Target sequence: MQLEAEFTSEPFHGEGPPPEHAVKARDTAEGAGLSADFGPLGTLVRGDADTLLDALPAIARAALDGGATRVTLQLRQVGDDTSEPAVELHSALARLIGDVERELGGKLDTLDRAAKQRAVRLLKERGAFGLRKSVSTVAEALGVTRFTVYNYLNRDQD

Starting binder sequence: MSERAARRLSLETQERVLEVALREGEISPQVLENFRTGYEAARTAFQRARVRRFFIWAVREGKVELAARRLGL

The two are predicted to dock like this:
Amino acid sequence: MQLEAEFTSEPFHGEGPPPEHAVKARDTAEGAGLSADFGPLGTLVRGDADTLLDALPAIARAALDGGATRVTLQLRQVGDDTSEPAVELHSALARLIGDVERELGGKLDTLDRAAKQRAVRLLKERGAFGLRKSVSTVAEALGVTRFTVYNYLNRDQD
Amino acid sequence: MSERAARRLSLETQERVLEVALREGEISPQVLENFRTGYEAARTAFQRARVRRFFIWAVREGKVELAARRLGL
């Protein structure tokens, strides 16, 4: 049986490096052999039920030892009546990127700056940035930093 | 704005406040992107609630003062 745990620890660091409490919680989950998807608002931990349940106290303690003043978590069985299944990250995002590459006539990392900006706009319009780890994946595809992708996302405020 | 007032805003309005805050130079692009990543990925009440708490962090840090004024909030 597979479980997921959505871990959030506070205070948030809305900018700059991630907070020590979140890093310690992620590292503890990974050290226990669990998959950890580290995000800006929390960490999704996934693994075998026995392994995850045994690790929960250590993960929470790591967050608290790292300076968290609030830890929240939600456990769910994979495939239960929680929200809709997450879009499969790699296949859905890869498809969106591939569609944009076909439309723009080339791999994203070969595009000039203006075309890279357009690629980010198209990906945003098509929901790519609602997917987990999307900014990192798009940055890798474009051959730019995550900060460059953030900057491109903010240019459509005109 | 007060934390109480901020908690009453919809997620859409909270995002708009952050968009204005970025334009005004009150936040970095990373703050808005972190909010958007959480908001666009949220599928459950738990996930939405933490996005709201992230906005409250921004309010608590004083990072949306000009934005709130410009939007009349």

The target was a DauR-like HTH domain-containing transcriptional regulator from Pseudonocardiaceae, and the binder was a helical minibinder of 73 residues. All the structures and binding changes here came from computation, and none was checked by measurement.

The site included a strand surface (target E6, T8, E10, R70 and T72 to Q74), two loops (target P11 to G16, and P40 and L41), and helical residues such as target Y150. At the start, the binder's fourth helix lay across the strands and reached both loops, while its third helix ran along the loops. Below, target residues are always labelled as such, and all others belong to the binder.

The first step combined A5R, Y39W and K63L, and was predicted to hurt binding. W39 found a new contact with target R132, and position 5 stayed off the interface. L63, being uncharged, gave up the lysine's salt bridge to target E15. The binder also shifted, and N34 lost its hydrogen bond to the backbone of target G14. Those polar losses may have outweighed the added packing.

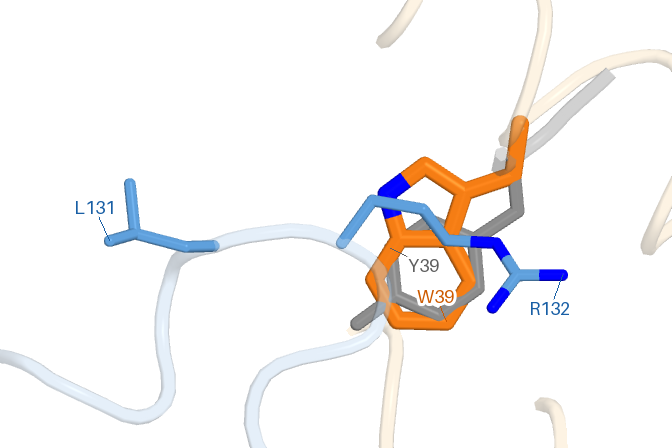
Y39W near target L131 and R132, with the old binder laid onto the new pose, the old side chain gray, the new one orange and target residues blue. These views use one predicted model apiece and draw its polar contacts as dashes; the description keeps to bonds found in a majority of the models.

Given N34D, E40R and R53E next, the binder was expected to bind far worse. R53 had formed a salt bridge with target E10, and E53 put a negative charge beside that same acid. D34 still lay against target P40 but lost the bond to the target G14 backbone, which fits aspartate lacking asparagine's donor group. R40 found no lasting partner.

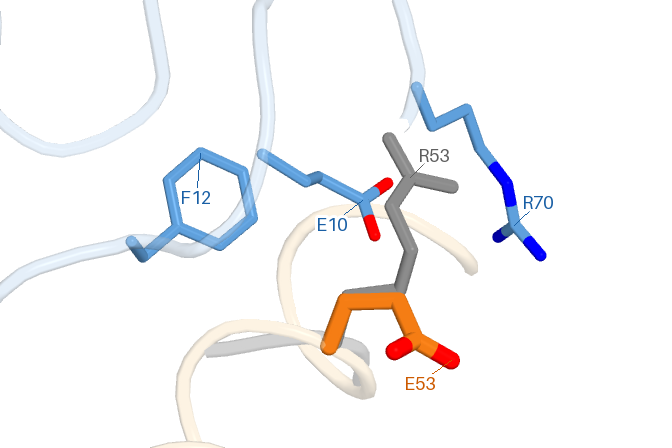
R53E with target E10, F12 and R70.

A41G, R50I and K63R together made a tighter binder in the prediction, and became the best design so far. I50 gave up the arginine's salt bridge to target E6 and hydrogen bond to target T8, but still packed against that threonine. R63 kept the bridge to target E15, and G41 made no contact. As the binder moved, its own E15 and E40 paired with target R146, although R36 also came near that positive charge. A compact hydrophobic residue may suit position 50, but no single mutation could be credited.

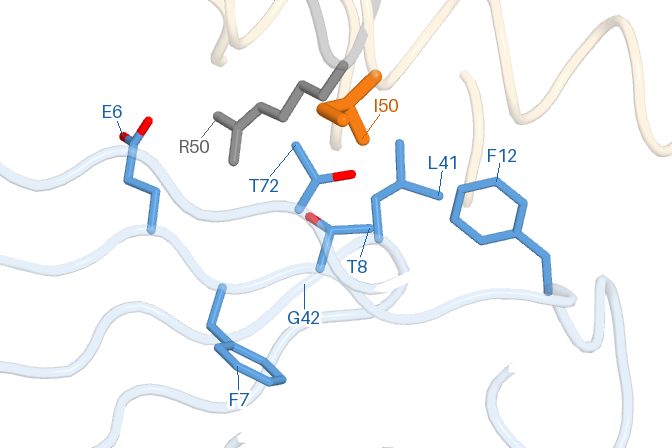
R50I among target E6, T8, F12, L41 and T72.

V31Y alone was a predicted improvement and was carried forward. Like the valine, the tyrosine rested on target G14 and E15. Glycine leaves the backbone exposed, so a flat ring plausibly covered this loop better. In the adjusted pose, S28 gained a backbone hydrogen bond to target E15 and I50 reached target L41, while the salt bridges to target R146 disappeared. Those bridges were apparently dispensable.

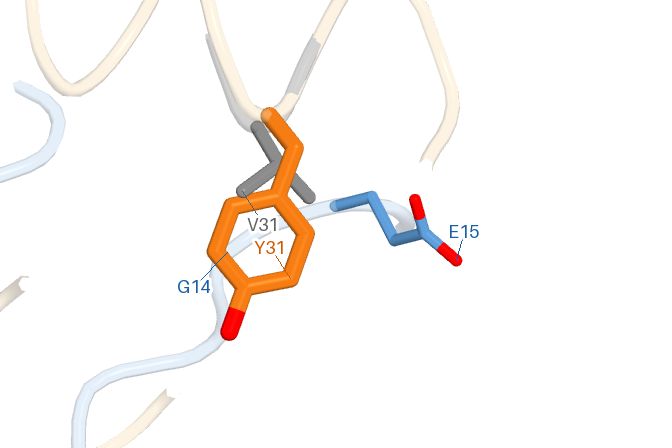
V31Y beside target G14 and E15.

Applying R53T, W57F and R63K to that design decreased the computed affinity. T53 touched target F12 but could not replace the arginine's salt bridge to target E10. F57 packed on target E10, P11 and F12 as the tryptophan had, but had no ring NH to bond with E10. K63 kept the bridge to target E15. Losing both polar links to target E10 was a likely cost.

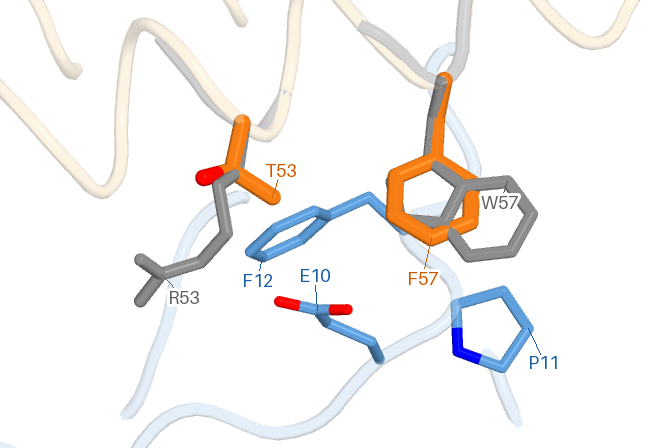
W57F and R53T with target E10, P11 and F12.

With I27T, R36E and G38K in place, the modelled binder fell far short of the best design so far. E36 gained a salt bridge to target R146, and K38 packed on target P40 and L41 and bonded to the proline's backbone. However, S28 lost its backbone bond to target E15, N34 came off target P40, and T27 had no steady contact. A lysine in the space left by glycine may have pushed the helix out of position.

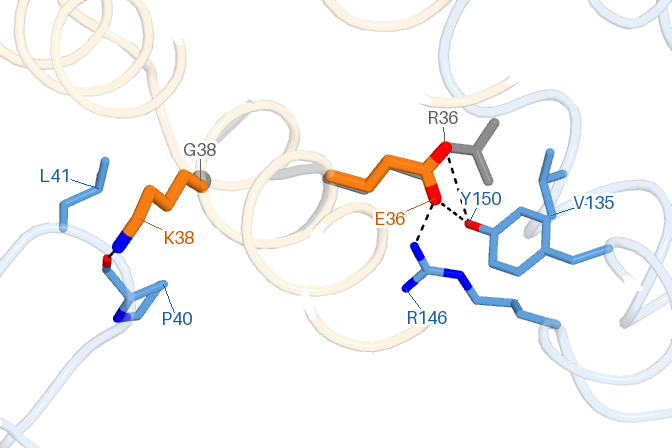
R36E and G38K with target P40, L41, R146 and Y150.

The E33Q mutation was predicted to be neutral for binding, and was not kept. Neither the glutamate nor the glutamine held a steady contact with the target here, so removing the charge seemed to matter little.

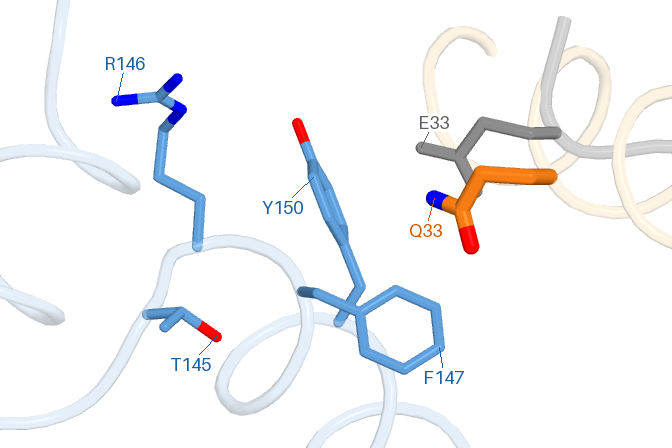
E33Q with target T145, R146, F147 and Y150.

Given W57A, the binder was expected to bind about as well as before. The tryptophan had bonded to target E10 and covered target E10, P11 and F12, whereas alanine only grazed F12, and R53 also lost its packing on E10. The contacts did not explain why so much could go at so little cost. W57 stayed, but the result suggested that a large contact need not be an important one.

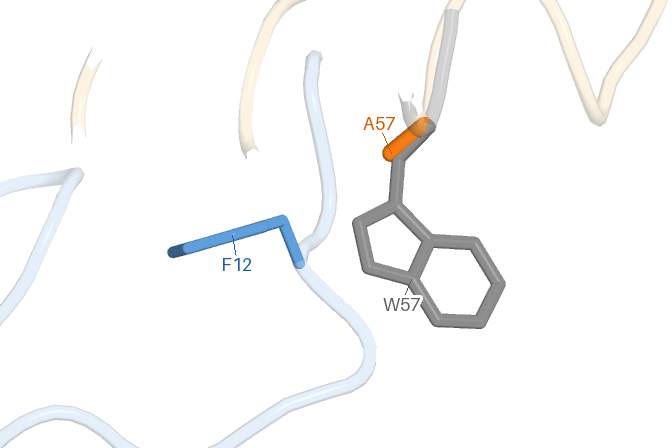
W57A beside target F12.

Q30N, E40Q and R53M made a far looser binder in the prediction. Q30 had packed on target E15 and bonded to the backbone of target G16, while the shorter asparagine only brushed target G14. M53 settled on target F12, without the salt bridge to target E10. Position 40 remained out of contact, and I50 slipped off target L41. Either lost polar anchor could have contributed.

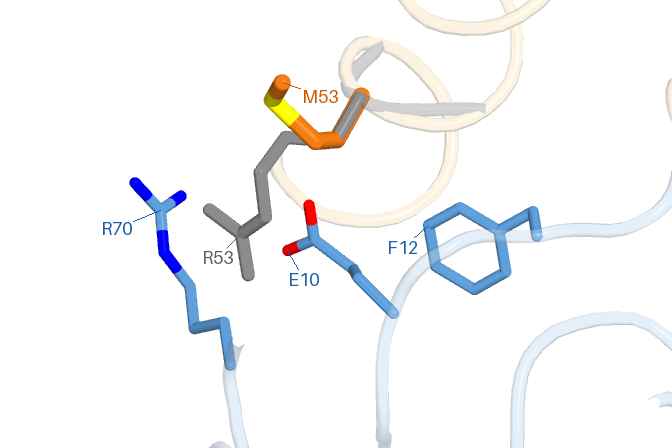
R53M with target E10, F12 and R70.

The step with E40K, F46L and V51M was a predicted regression. F46 had spread over target E6, T72, L73 and Q74, and the smaller leucine reached only T72 and Q74. M51 met target L41 as valine had, and K40 stayed clear. Q47 also stopped packing on target E6, and I50 on target L41. Thinner coverage of the strands was a reasonable explanation.

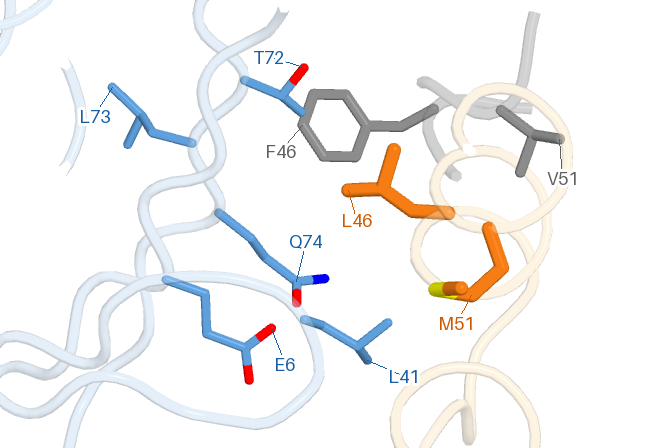
F46L and V51M with target E6, L41, T72, L73 and Q74.

F46Y, F54I and E61A sharply decreased the predicted affinity. Although aromatic, Y46 lost target E6 and L73 just as leucine had. I54 kept target F12 but no longer spanned to target G14 and L41, and A61 lost a marginal touch on F12. Both phenylalanines may have fitted their sites closely, though this step could not separate their contributions.

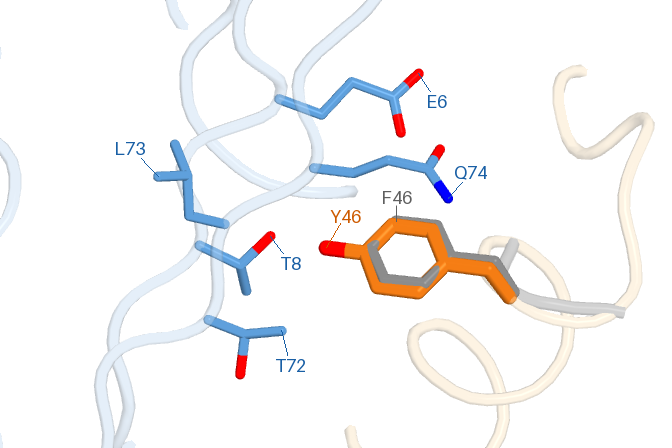
F46Y with target E6, T8, T72, L73 and Q74.

With E40D, F46L and Q47R in place, the binder was predicted to do far worse than the best design so far. The complex could not be modelled with confidence, so the new contacts were unknown. F46 and Q47 had both rested on target E6, and changing them together may have unsettled that end of the interface.

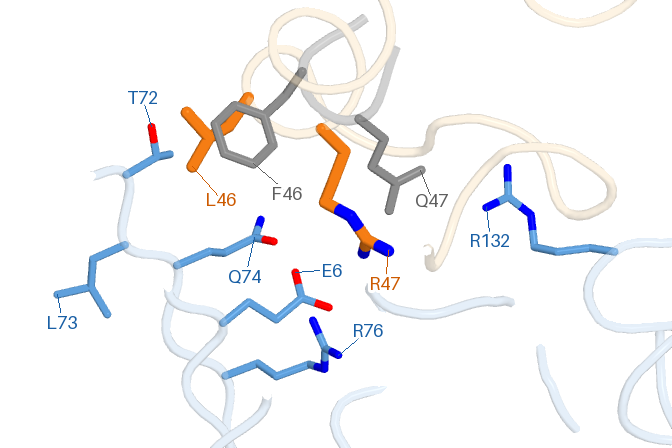
F46L and Q47R with target E6, T72, L73 and Q74.

A45E on its own came out neutral for predicted binding and was set aside. Although next to F46 in sequence, position 45 had no steady target contact as either alanine or glutamate, which probably explained its tolerance of a charge.

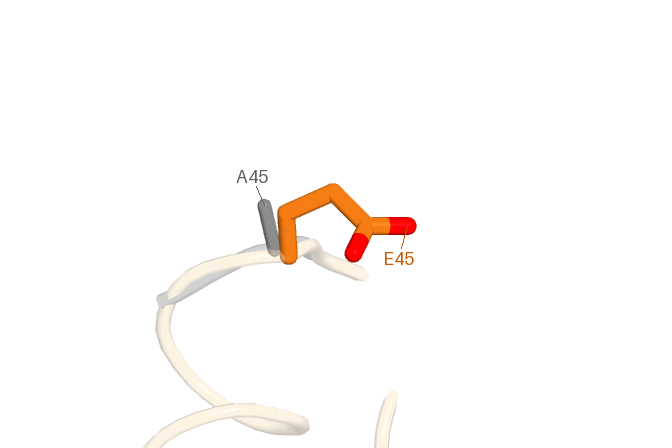
A45E, with no target residue close enough to be drawn.

Given I50D, the binder was expected to bind worse. Isoleucine had packed against target T8, F12 and L41, and aspartate kept only T8. A carboxylate is costly to shield from water and offers little to phenylalanine or leucine, so this single mutation supported a hydrophobic preference at position 50.

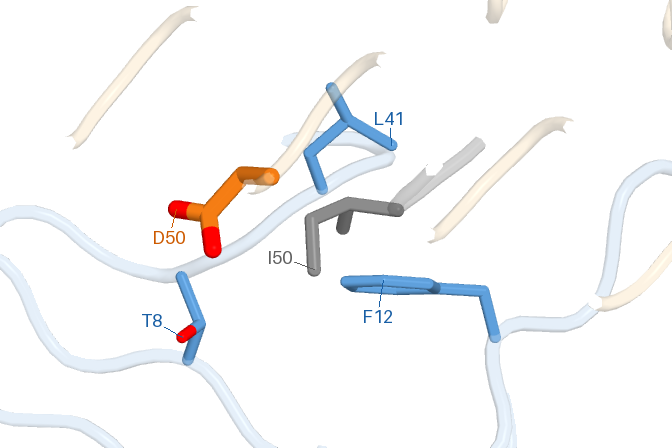
I50D with target T8, F12 and L41.

I27K, E33P and E40D produced a much looser binder in the model. K27 lost a faint contact with target E15, P33 packed on that residue, and D40 only skimmed target K133 and S136. Meanwhile S28 lost its hydrogen bonds to target E15, and Q30 its packing there. Proline lacks the backbone NH that a helix needs, so it may have distorted the segment holding this loop.

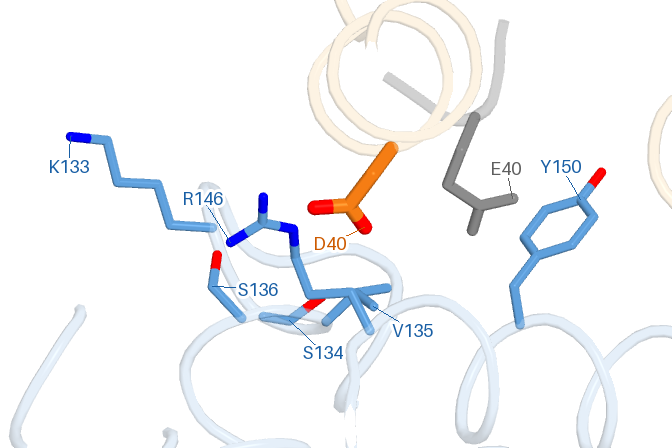
E40D with target K133, S134, V135 and S136.

The combination of N34S, I50V and F54Y was a large predicted regression. S34 kept target P40 but lost the bond to the target G14 backbone, and V50 no longer reached target L41. Y54 retained the phenylalanine's partners, though it brought a hydroxyl into a largely nonpolar patch. A new backbone bond between Y31 and target G14 apparently did not compensate.

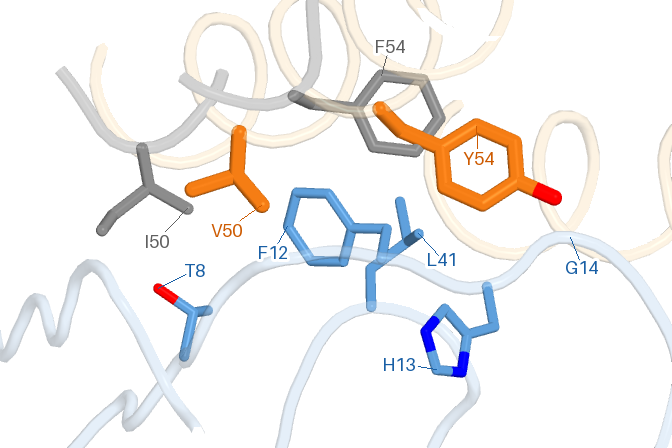
F54Y and I50V with target T8, F12, G14 and L41.

E33Q, A45E and E61Q together increased the computed affinity, giving a new best design so far. Q61 formed a hydrogen bond to the backbone of target F12, which the glutamate had only grazed. Q33 now packed on target Y150, L153 and N154, while E45 remained out of contact. Since E33Q and A45E had each been neutral alone, E61Q was a tempting explanation, as its amide can donate a hydrogen bond. It was never tried alone, though, and Q33's new contacts left room for a joint effect.

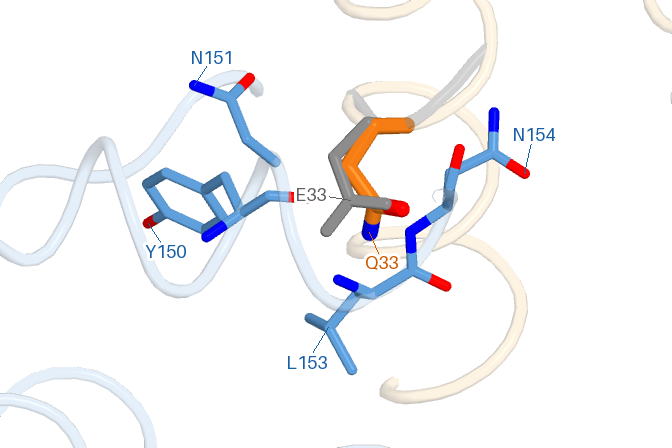
E33Q with target Y150, N151, L153 and N154.

With N34M added, the binder was predicted to underperform the best design so far. Methionine packed on target G14 and P40 but could not make asparagine's hydrogen bond to the G14 backbone. Y31 gained a backbone bond there, but lost its packing on target E15, and S28 lost its backbone bond to that glutamate. Aspartate and serine had also forfeited the asparagine's bond, which suggested that the amide itself mattered.

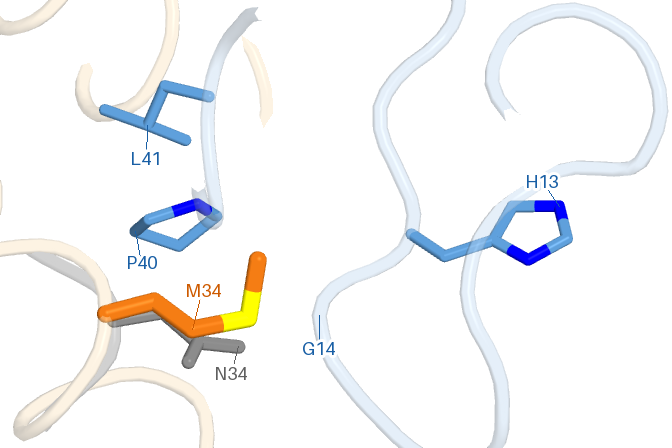
N34M with target H13, G14, P40 and L41.

The Q47R mutation was predicted to hurt binding badly. Glutamine had packed on and hydrogen bonded to target E6, while arginine made a salt bridge there and bonded to target T8. However, F46 came off target E6 and L73, and I50 off target T72. The longer side chain seemingly won its polar contacts at the expense of its neighbours' packing. It had also been part of the earlier combination that could not be confidently placed.

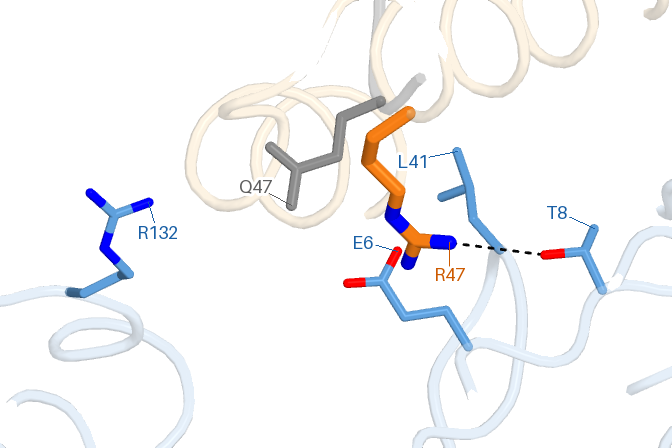
Q47R with target E6, T8, L41 and R132.

The best design overall therefore carried V31Y, E33Q, A41G, A45E, R50I, E61Q and K63R. It was predicted to bind far better than the starting design, with a confidently modelled interface.

Final binder sequence: MSERAARRLSLETQERVLEVALREGEISPQYLQNFRTGYEGARTEFQRAIVRRFFIWAVRQGRVELAARRLGL

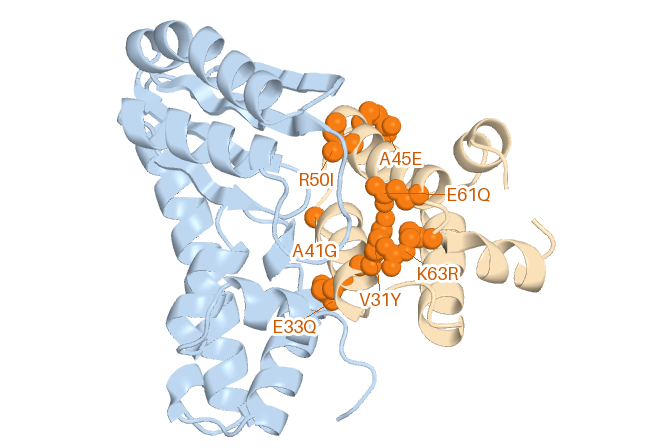
The whole final complex, with the target pale blue, the binder pale orange and the side chains that differ from the start as orange spheres.

For this target, the predictions favored close packing across the strands and neighbouring loops. That meant phenylalanine at 46 over target E6 and T72 to Q74, a compact hydrophobic residue such as isoleucine at 50 against target T8 and L41, and phenylalanine at 54 between target F12, G14 and L41. Tyrosine at 31 suited target G14 and E15. The evidence was most direct for positions 31 and 50, since 46 and 54 were only changed in combinations.

Around that packing, the models favored amides of the right reach: N34 for the target G14 backbone and Q47 for target E6, with less direct support for Q30 at target G16, Q61 at target F12 and Q33 near target Y150. The better designs also kept S28 and a positive residue at 63 on target E15, and R53 on target E10. Position 45 tolerated a charge, and W57 mattered less than its size suggested.

The predictions argued against an acid at 50, arginine at 47 and loss of the amide at 34. More tentatively, they disfavored replacing R53, a large residue at 38 and proline at 33. An extra salt bridge was no gain in the designs where the existing fit gave way around it.